The surface that this nanobody covered was mostly helical, with a little loop and strand at its edges, and it mixed hydrophobic side chains with charged ones. It belonged to a GYD domain-containing protein from Limnohabitans. Every structure here was a computer model, and every binding outcome was a prediction drawn from those models, with nothing measured.

Target sequence: MALYLVRSRYTPTAFQGMLAAPSDRGEAAKALFKSMGFKTHEVLFSISNGSIVCLIEGTAEQITEAQMITMSTGAFAEIQVEELISTKAMKAAMTSAGAKAAKYKAPNK

Starting nanobody: DVQLVESGGGVVQPGGSLRLSCVASGYTFSRYLMGWYRQAPGKEREKVAHIFSTGSTDYADSAKGRFTISRDESKNTVYLQMNSLRPEDTAAYYCRAIGFAPFDDYWGQGTLVTVSS

This is the structural model for those sequences.
Amino acid sequence: MALYLVRSRYTPTAFQGMLAAPSDRGEAAKALFKSMGFKTHEVLFSISNGSIVCLIEGTAEQITEAQMITMSTGAFAEIQVEELISTKAMKAAMTSAGAKAAKYKAPNK
Amino acid sequence: DVQLVESGGGVVQPGGSLRLSCVASGYTFSRYLMGWYRQAPGKEREKVAHIFSTGSTDYADSAKGRFTISRDESKNTVYLQMNSLRPEDTAAYYCRAIGFAPFDDYWGQGTLVTVSS
């Protein structure tokens, strides 16, 4: 299980559908992701480029399946996926890396 | 392309039972998450139950233990069995088919349930 930030940019056709029949795309996405086995933290709309933005937990295999399904709909022009860790995990990595780096010899010394 | 038609609503006394049906056309279960929603007079529409493509289910707290969502793929039909009905269950009940695309999110016209003594 890993944390992913998924940005899915809507096509003009998807926006036409939203205007014709408004719906809560956050509520829909949460239900659909739950059906696929994800844990969903947030679903938001990015005003910068017209994307639905999802913070979800799952496996890389689940992310791949979700990409195939969502891209096949014709509603999305682009999907970007970013794997994330918490800033607590980032700090733990700093501590471990620091200890390991202290054991390495500098190559020019 | 998807059309949803609800039936089975009516007037019942508290403690009674009703079974709602939602017949779908242009529909395949593997493509859509199916659900029941309700709207009481003067209230916002709310989820009652979802049935996932895997067959697993999810219920609103108000429905747990009393309502059962199920489906029959051979009849393209989704059901809501409502037992131990209460006056607060009085609402218009709507069937919904949910897809990732905004143009693949469909609602039925609704069926009225009235629970009164």

Residues are numbered sequentially along each chain, without an antibody numbering scheme. In the starting model, the binder's CDR3 loop made most of the contacts, reaching target residues that included R25, L32 and T70, while CDR1, CDR2 and the framework met the target between E27 and S35. Each candidate carried one or more swaps in the binder and was compared with the template, the best design up to that point.

## Candidate 1: F100W

In CDR3, the binder's F100 lay against target L32, F33, M36, I69 and T70, and its backbone hydrogen-bonded to R25. With tryptophan there, predicted affinity rose, and this became the template. W100 kept the hydrogen bond and L32, F33 and T70, trading M36 and I69 for A29. Nearby, binder F103 gained target G74, while binder A101 left T73. The broader ring probably fitted this largely hydrophobic patch better.

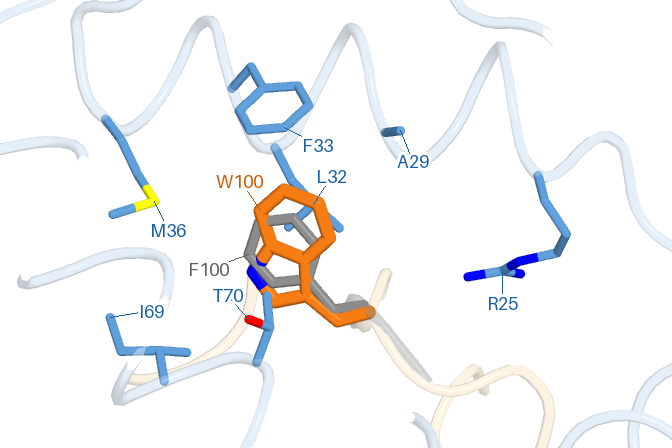
F100W near target A29, L32, F33 and T70, with the old side chain gray, the new one orange and target residues blue. Dashes in these pictures mark polar contacts in a single prediction; the text goes by what most predictions agree on, which may be fewer bonds.

## Candidate 2: L33R

The binder's L33, in CDR1, rested on target A31 and L32. The arginine version ranked far lower, and the model could not place it reliably on the target. A long, charged side chain presumably suited that small nonpolar surface poorly.

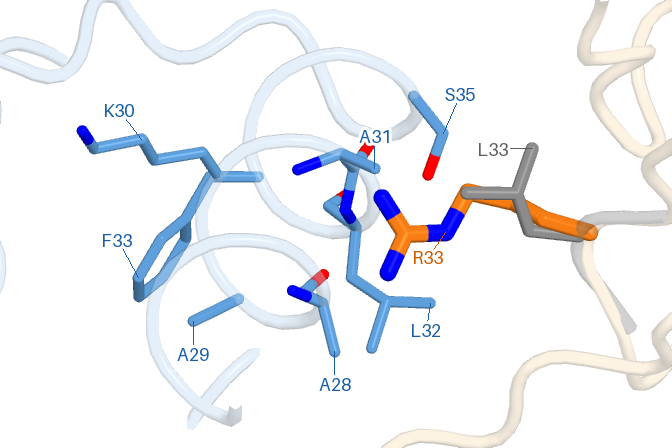
L33R overlaid on the template's pose, near target A31, L32 and S35.

## Candidate 3: G99S

G99, in the binder's CDR3, hydrogen-bonded to target R25 through its backbone. Serine came out ahead in the prediction and was carried forward alongside W100. The same bond persisted, and the new contacts appeared elsewhere: binder Y37 settled against target E27, and binder D58 against K34. Serine may have steadied the loop, being less flexible than glycine, though its own contacts did not explain the gain.

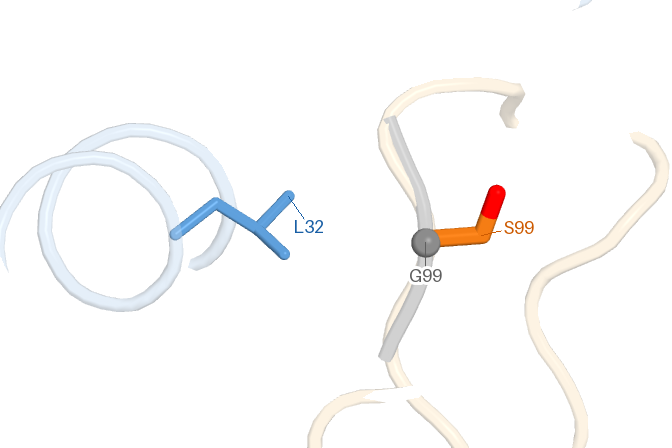
G99S beside target L32.

## Candidate 4: L33R

Arginine was tried again in place of the leucine touching target A31 and L32, now with S99 in the binder. The calculation strongly disfavored it, and no dependable binding position emerged. The change in CDR3 had apparently made this spot no more hospitable to a charge.

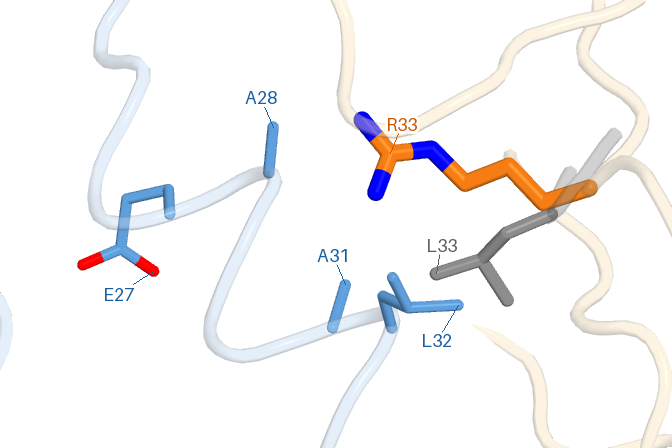
L33R among target E27, A28, A31 and L32.

## Candidate 5: W100A

This swap cut the binder's W100, which covered target A29, L32, F33 and T70, down to alanine. The modelled interaction got much weaker, and the arrangement of the complex became uncertain. A methyl group most likely left bare the surface that the ring had buried.

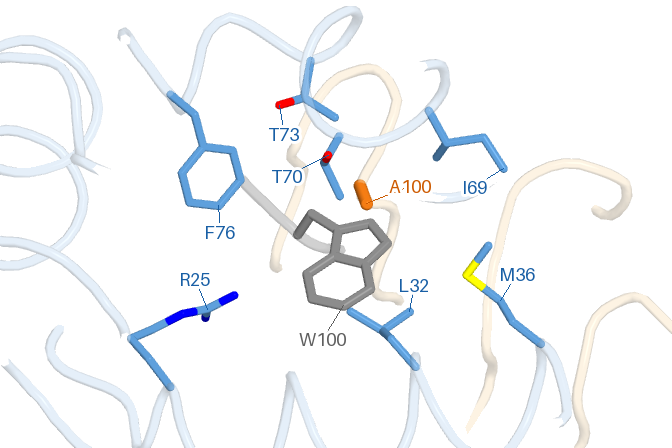
W100A overlaid on the template's pose, near target L32, M36, I69 and T70.

## Candidate 6: F52I and W100Y

Two binder aromatics changed together: F52 in CDR2, which leaned on target K34 and S35, and W100, on the patch around L32 and F33. The pair fell far behind in the prediction, without a trustworthy docking. Either swap could have been responsible, and this candidate could not separate them.

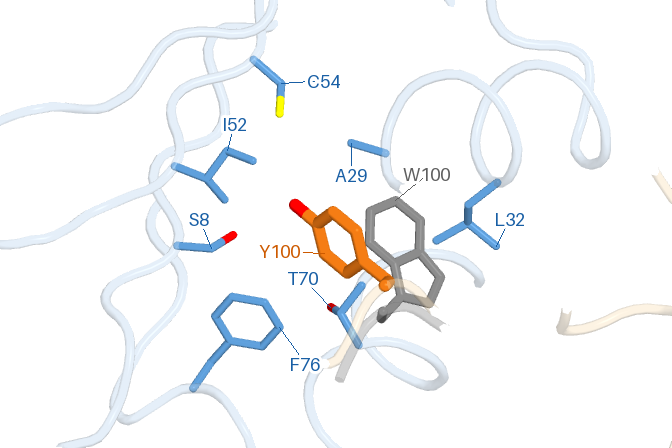
W100Y near the target's A29, L32, T70 and F76.

## Candidate 7: W100Y

Here tyrosine alone replaced the tryptophan that touched target A29, L32, F33 and T70 and bonded to R25. Predicted affinity fell sharply. Y100 still met L32, F33 and T70 and added I69 and F76, but it lost A29 and the backbone bond to R25. Binder A101 regained T73, while binder Y37 loosened against E27, and F52 and D58 against K34. Since phenylalanine had been workable here, the likely trouble was a polar hydroxyl pointing into hydrophobic surroundings. This swap could by itself have accounted for the previous result.

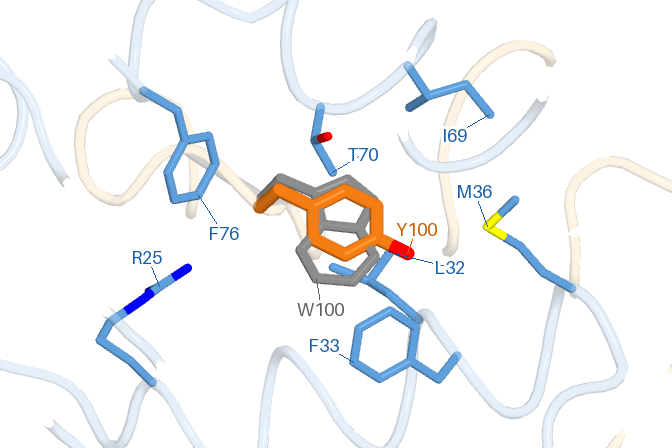
W100Y among target R25, L32, F33, I69, T70 and F76.

## Candidate 8: D105K

The binder's D105, toward the end of CDR3, formed a salt bridge with target R25. Reversing its charge gave a candidate that ranked far lower and had no well-defined place on the target. Lysine probably turned attraction into repulsion, in a spot where binder R96 already held a positive charge near R25.

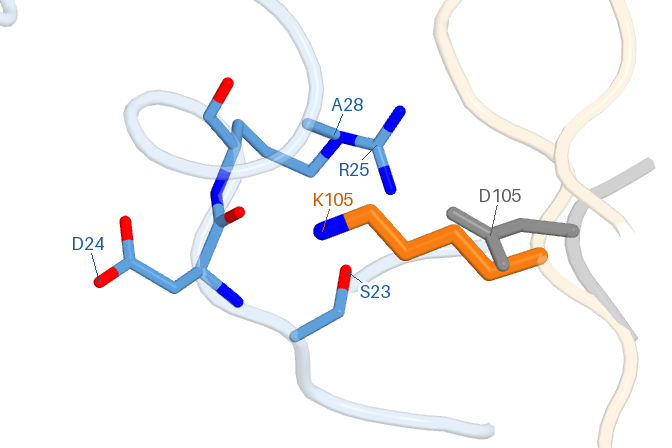
D105K overlaid on the template's pose, near target S23, D24, R25 and A28.

## Candidate 9: S99V

Valine replaced the binder's S99, whose contact was the backbone bond to target R25. The calculation disfavored this by a wide margin and left the binding geometry unresolved. Glycine and serine had both fitted, so a branched side chain may have crowded the loop or strained its backbone.

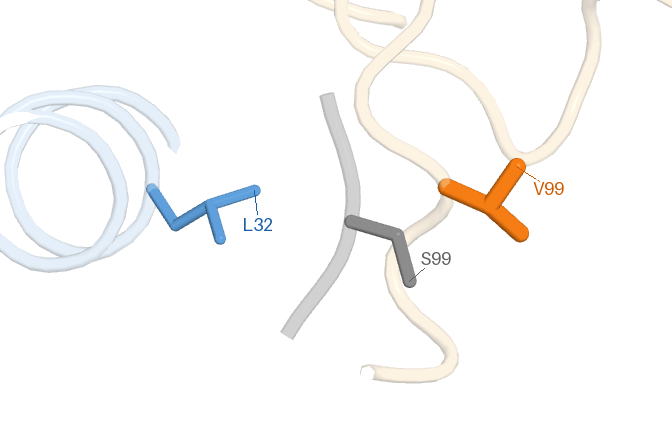
S99V overlaid on the template's pose, beside target L32.

## Candidate 10: P102L

P102, in the binder's CDR3, nestled among target Y10, A14, M18 and R25. With leucine, the modelled interaction weakened greatly, and no convincing complex formed. Both residues are nonpolar, which suggested that proline's compact shape, or its restraint on the backbone, was what mattered.

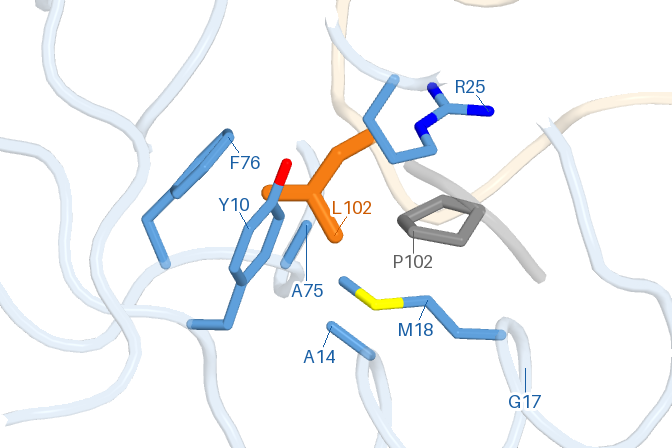
P102L overlaid on the template's pose, near target Y10, A14, M18 and R25.

## Candidate 11: L33F and F103L

The binder's L33 touched target A31 and L32, and its F103 lay over T13, A14, G74 and A75. Exchanging their residue types put the candidate far behind in the prediction, with its placement in doubt. A ring might have been too bulky at 33, or leucine too small at 103, but neither swap was tested alone.

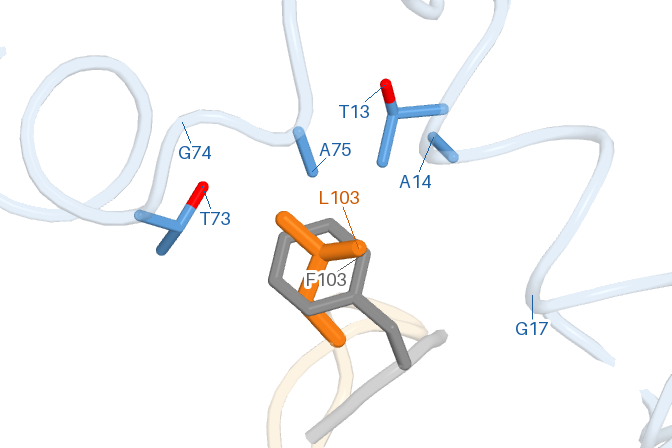
F103L near target T13, A14, G74 and A75.

## Candidate 12: W100H

Histidine took the place of the binder's W100, over target A29, L32, F33 and T70. Predicted affinity dropped steeply, and the model settled on no reliable orientation. This smaller, more polar ring reinforced the inference from alanine and tyrosine that the patch needed both bulk and a nonpolar surface.

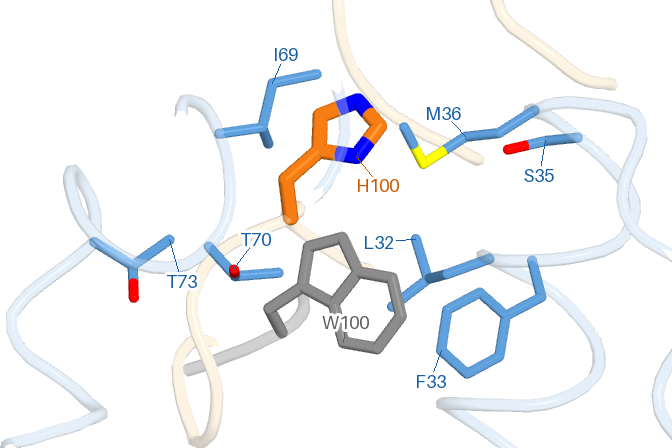
W100H overlaid on the template's pose, near target L32, F33, M36 and T70.

## Candidate 13: L33I

The binder's leucine against target A31 and L32 became its isomer, isoleucine. The candidate ranked about level with the template, which stayed as it was. I33 kept both contacts and also reached S35, to no evident benefit. A medium-sized aliphatic side chain seemed to suffice, whichever way it branched.

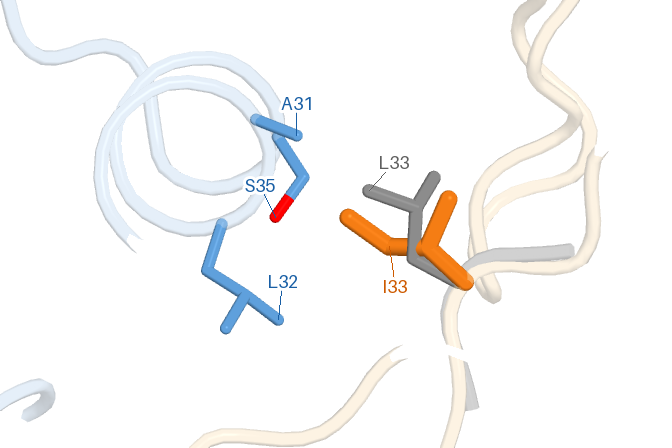
L33I beside target A31, L32 and S35.

## Candidate 14: W100A and P102K

Both swaps fell in the binder's CDR3, where W100 covered the patch around target L32 and P102 sat by Y10, A14, M18 and R25. The calculation heavily disfavored the combination and could not position it with confidence. W100A had done as much alone, so the effect of lysine remained unknown, although a positive charge near R25 seemed unlikely to help.

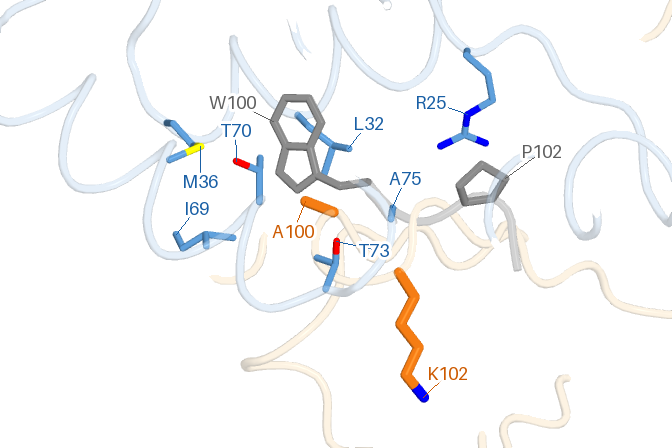
W100A and P102K overlaid on the template's pose, near target R25, L32, T70 and A75.

## Candidate 15: S99R

The binder's S99, bonded through its backbone to target R25, became arginine. This ranked far below the template, and its fit to the target was uncertain. As with valine, lack of room was a plausible cause, perhaps compounded by repulsion from R25.

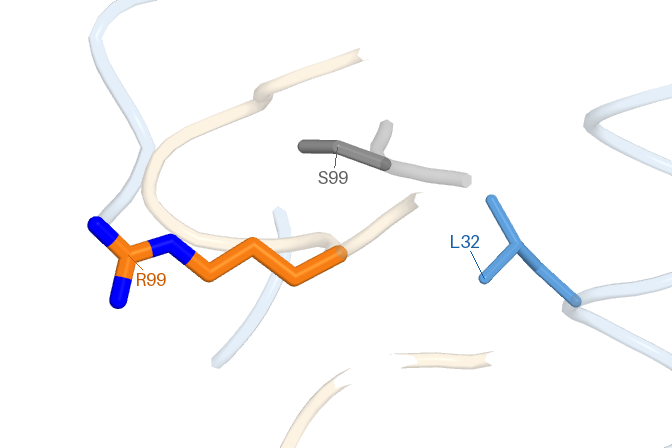
S99R overlaid on the template's pose, beside target L32.

## Candidate 16: I98F and F103Y

In CDR3, the binder's I98 touched target A28 and L32, while F103 rested on T13, A14, G74 and A75. With both swaps, the modelled interaction got stronger, and this became the template. F98 kept its predecessor's contacts and extended to A31. Y103 gave up G74 but held T13, A14 and A75, and it hydrogen-bonded to the backbone of T73 and A75. The ring at 98 plausibly covered more of the helix, and the hydroxyl at 103 appeared to find polar partners. Neither swap could be credited separately.

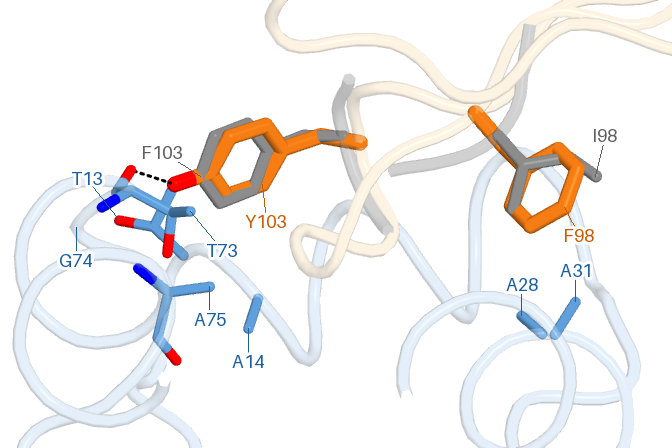
I98F and F103Y near target T13, A14, A28, A31, T73 and A75.

## Candidate 17: S56I

The binder's S56, in CDR2, had no consistent contact with the target. Isoleucine there came out far behind in the prediction, with no secure binding mode. The contacts offered no explanation, though a bulky, branched residue might have disturbed the shape of CDR2.

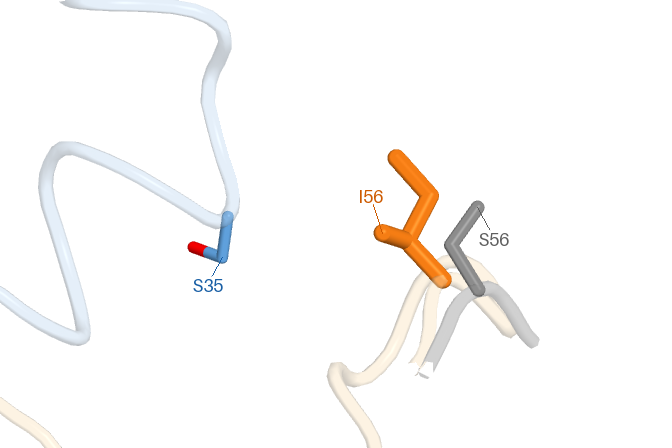
S56I overlaid on the template's pose, near target S35.

## The resulting design

The best design overall was candidate 16, carrying I98F, G99S, F100W and F103Y, all in CDR3. It ranked far higher than the starting nanobody, and its interface was predicted with confidence.

Final nanobody: DVQLVESGGGVVQPGGSLRLSCVASGYTFSRYLMGWYRQAPGKEREKVAHIFSTGSTDYADSAKGRFTISRDESKNTVYLQMNSLRPEDTAAYYCRAFSWAPYDDYWGQGTLVTVSS

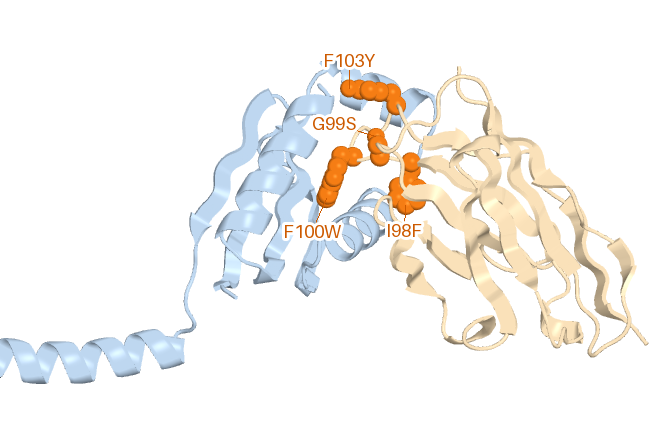
The final complex, with the target pale blue, the binder pale orange and the side chains that differ from the start as orange spheres.

## What this target wanted

The predictions favored a large, nonpolar aromatic at binder position 100, over target L32, F33 and T70. Tryptophan did best and phenylalanine was workable, whereas alanine, histidine and tyrosine were strongly disfavored. Beside it, the calculation preferred a small residue at 99, ideally serine, and proline over leucine at 102. Phenylalanine at 98 and tyrosine at 103 were favored as a pair, one covering the target's helix around A31 and the other bonding to its backbone at T73 and A75. At binder position 33, leucine and isoleucine served about equally.

Around that core, the models held target R25 with the binder's backbone at 99 and 100 and an aspartate at 105. Binder Y37 and R96 engaged target E27, and binder F52 and D58 engaged K34, though none of these was varied alone. The predictions argued against positive charge at binder positions 33, 99 and 105, against valine at 99, and against isoleucine at 56, even though the serine there made no steady contact with the target.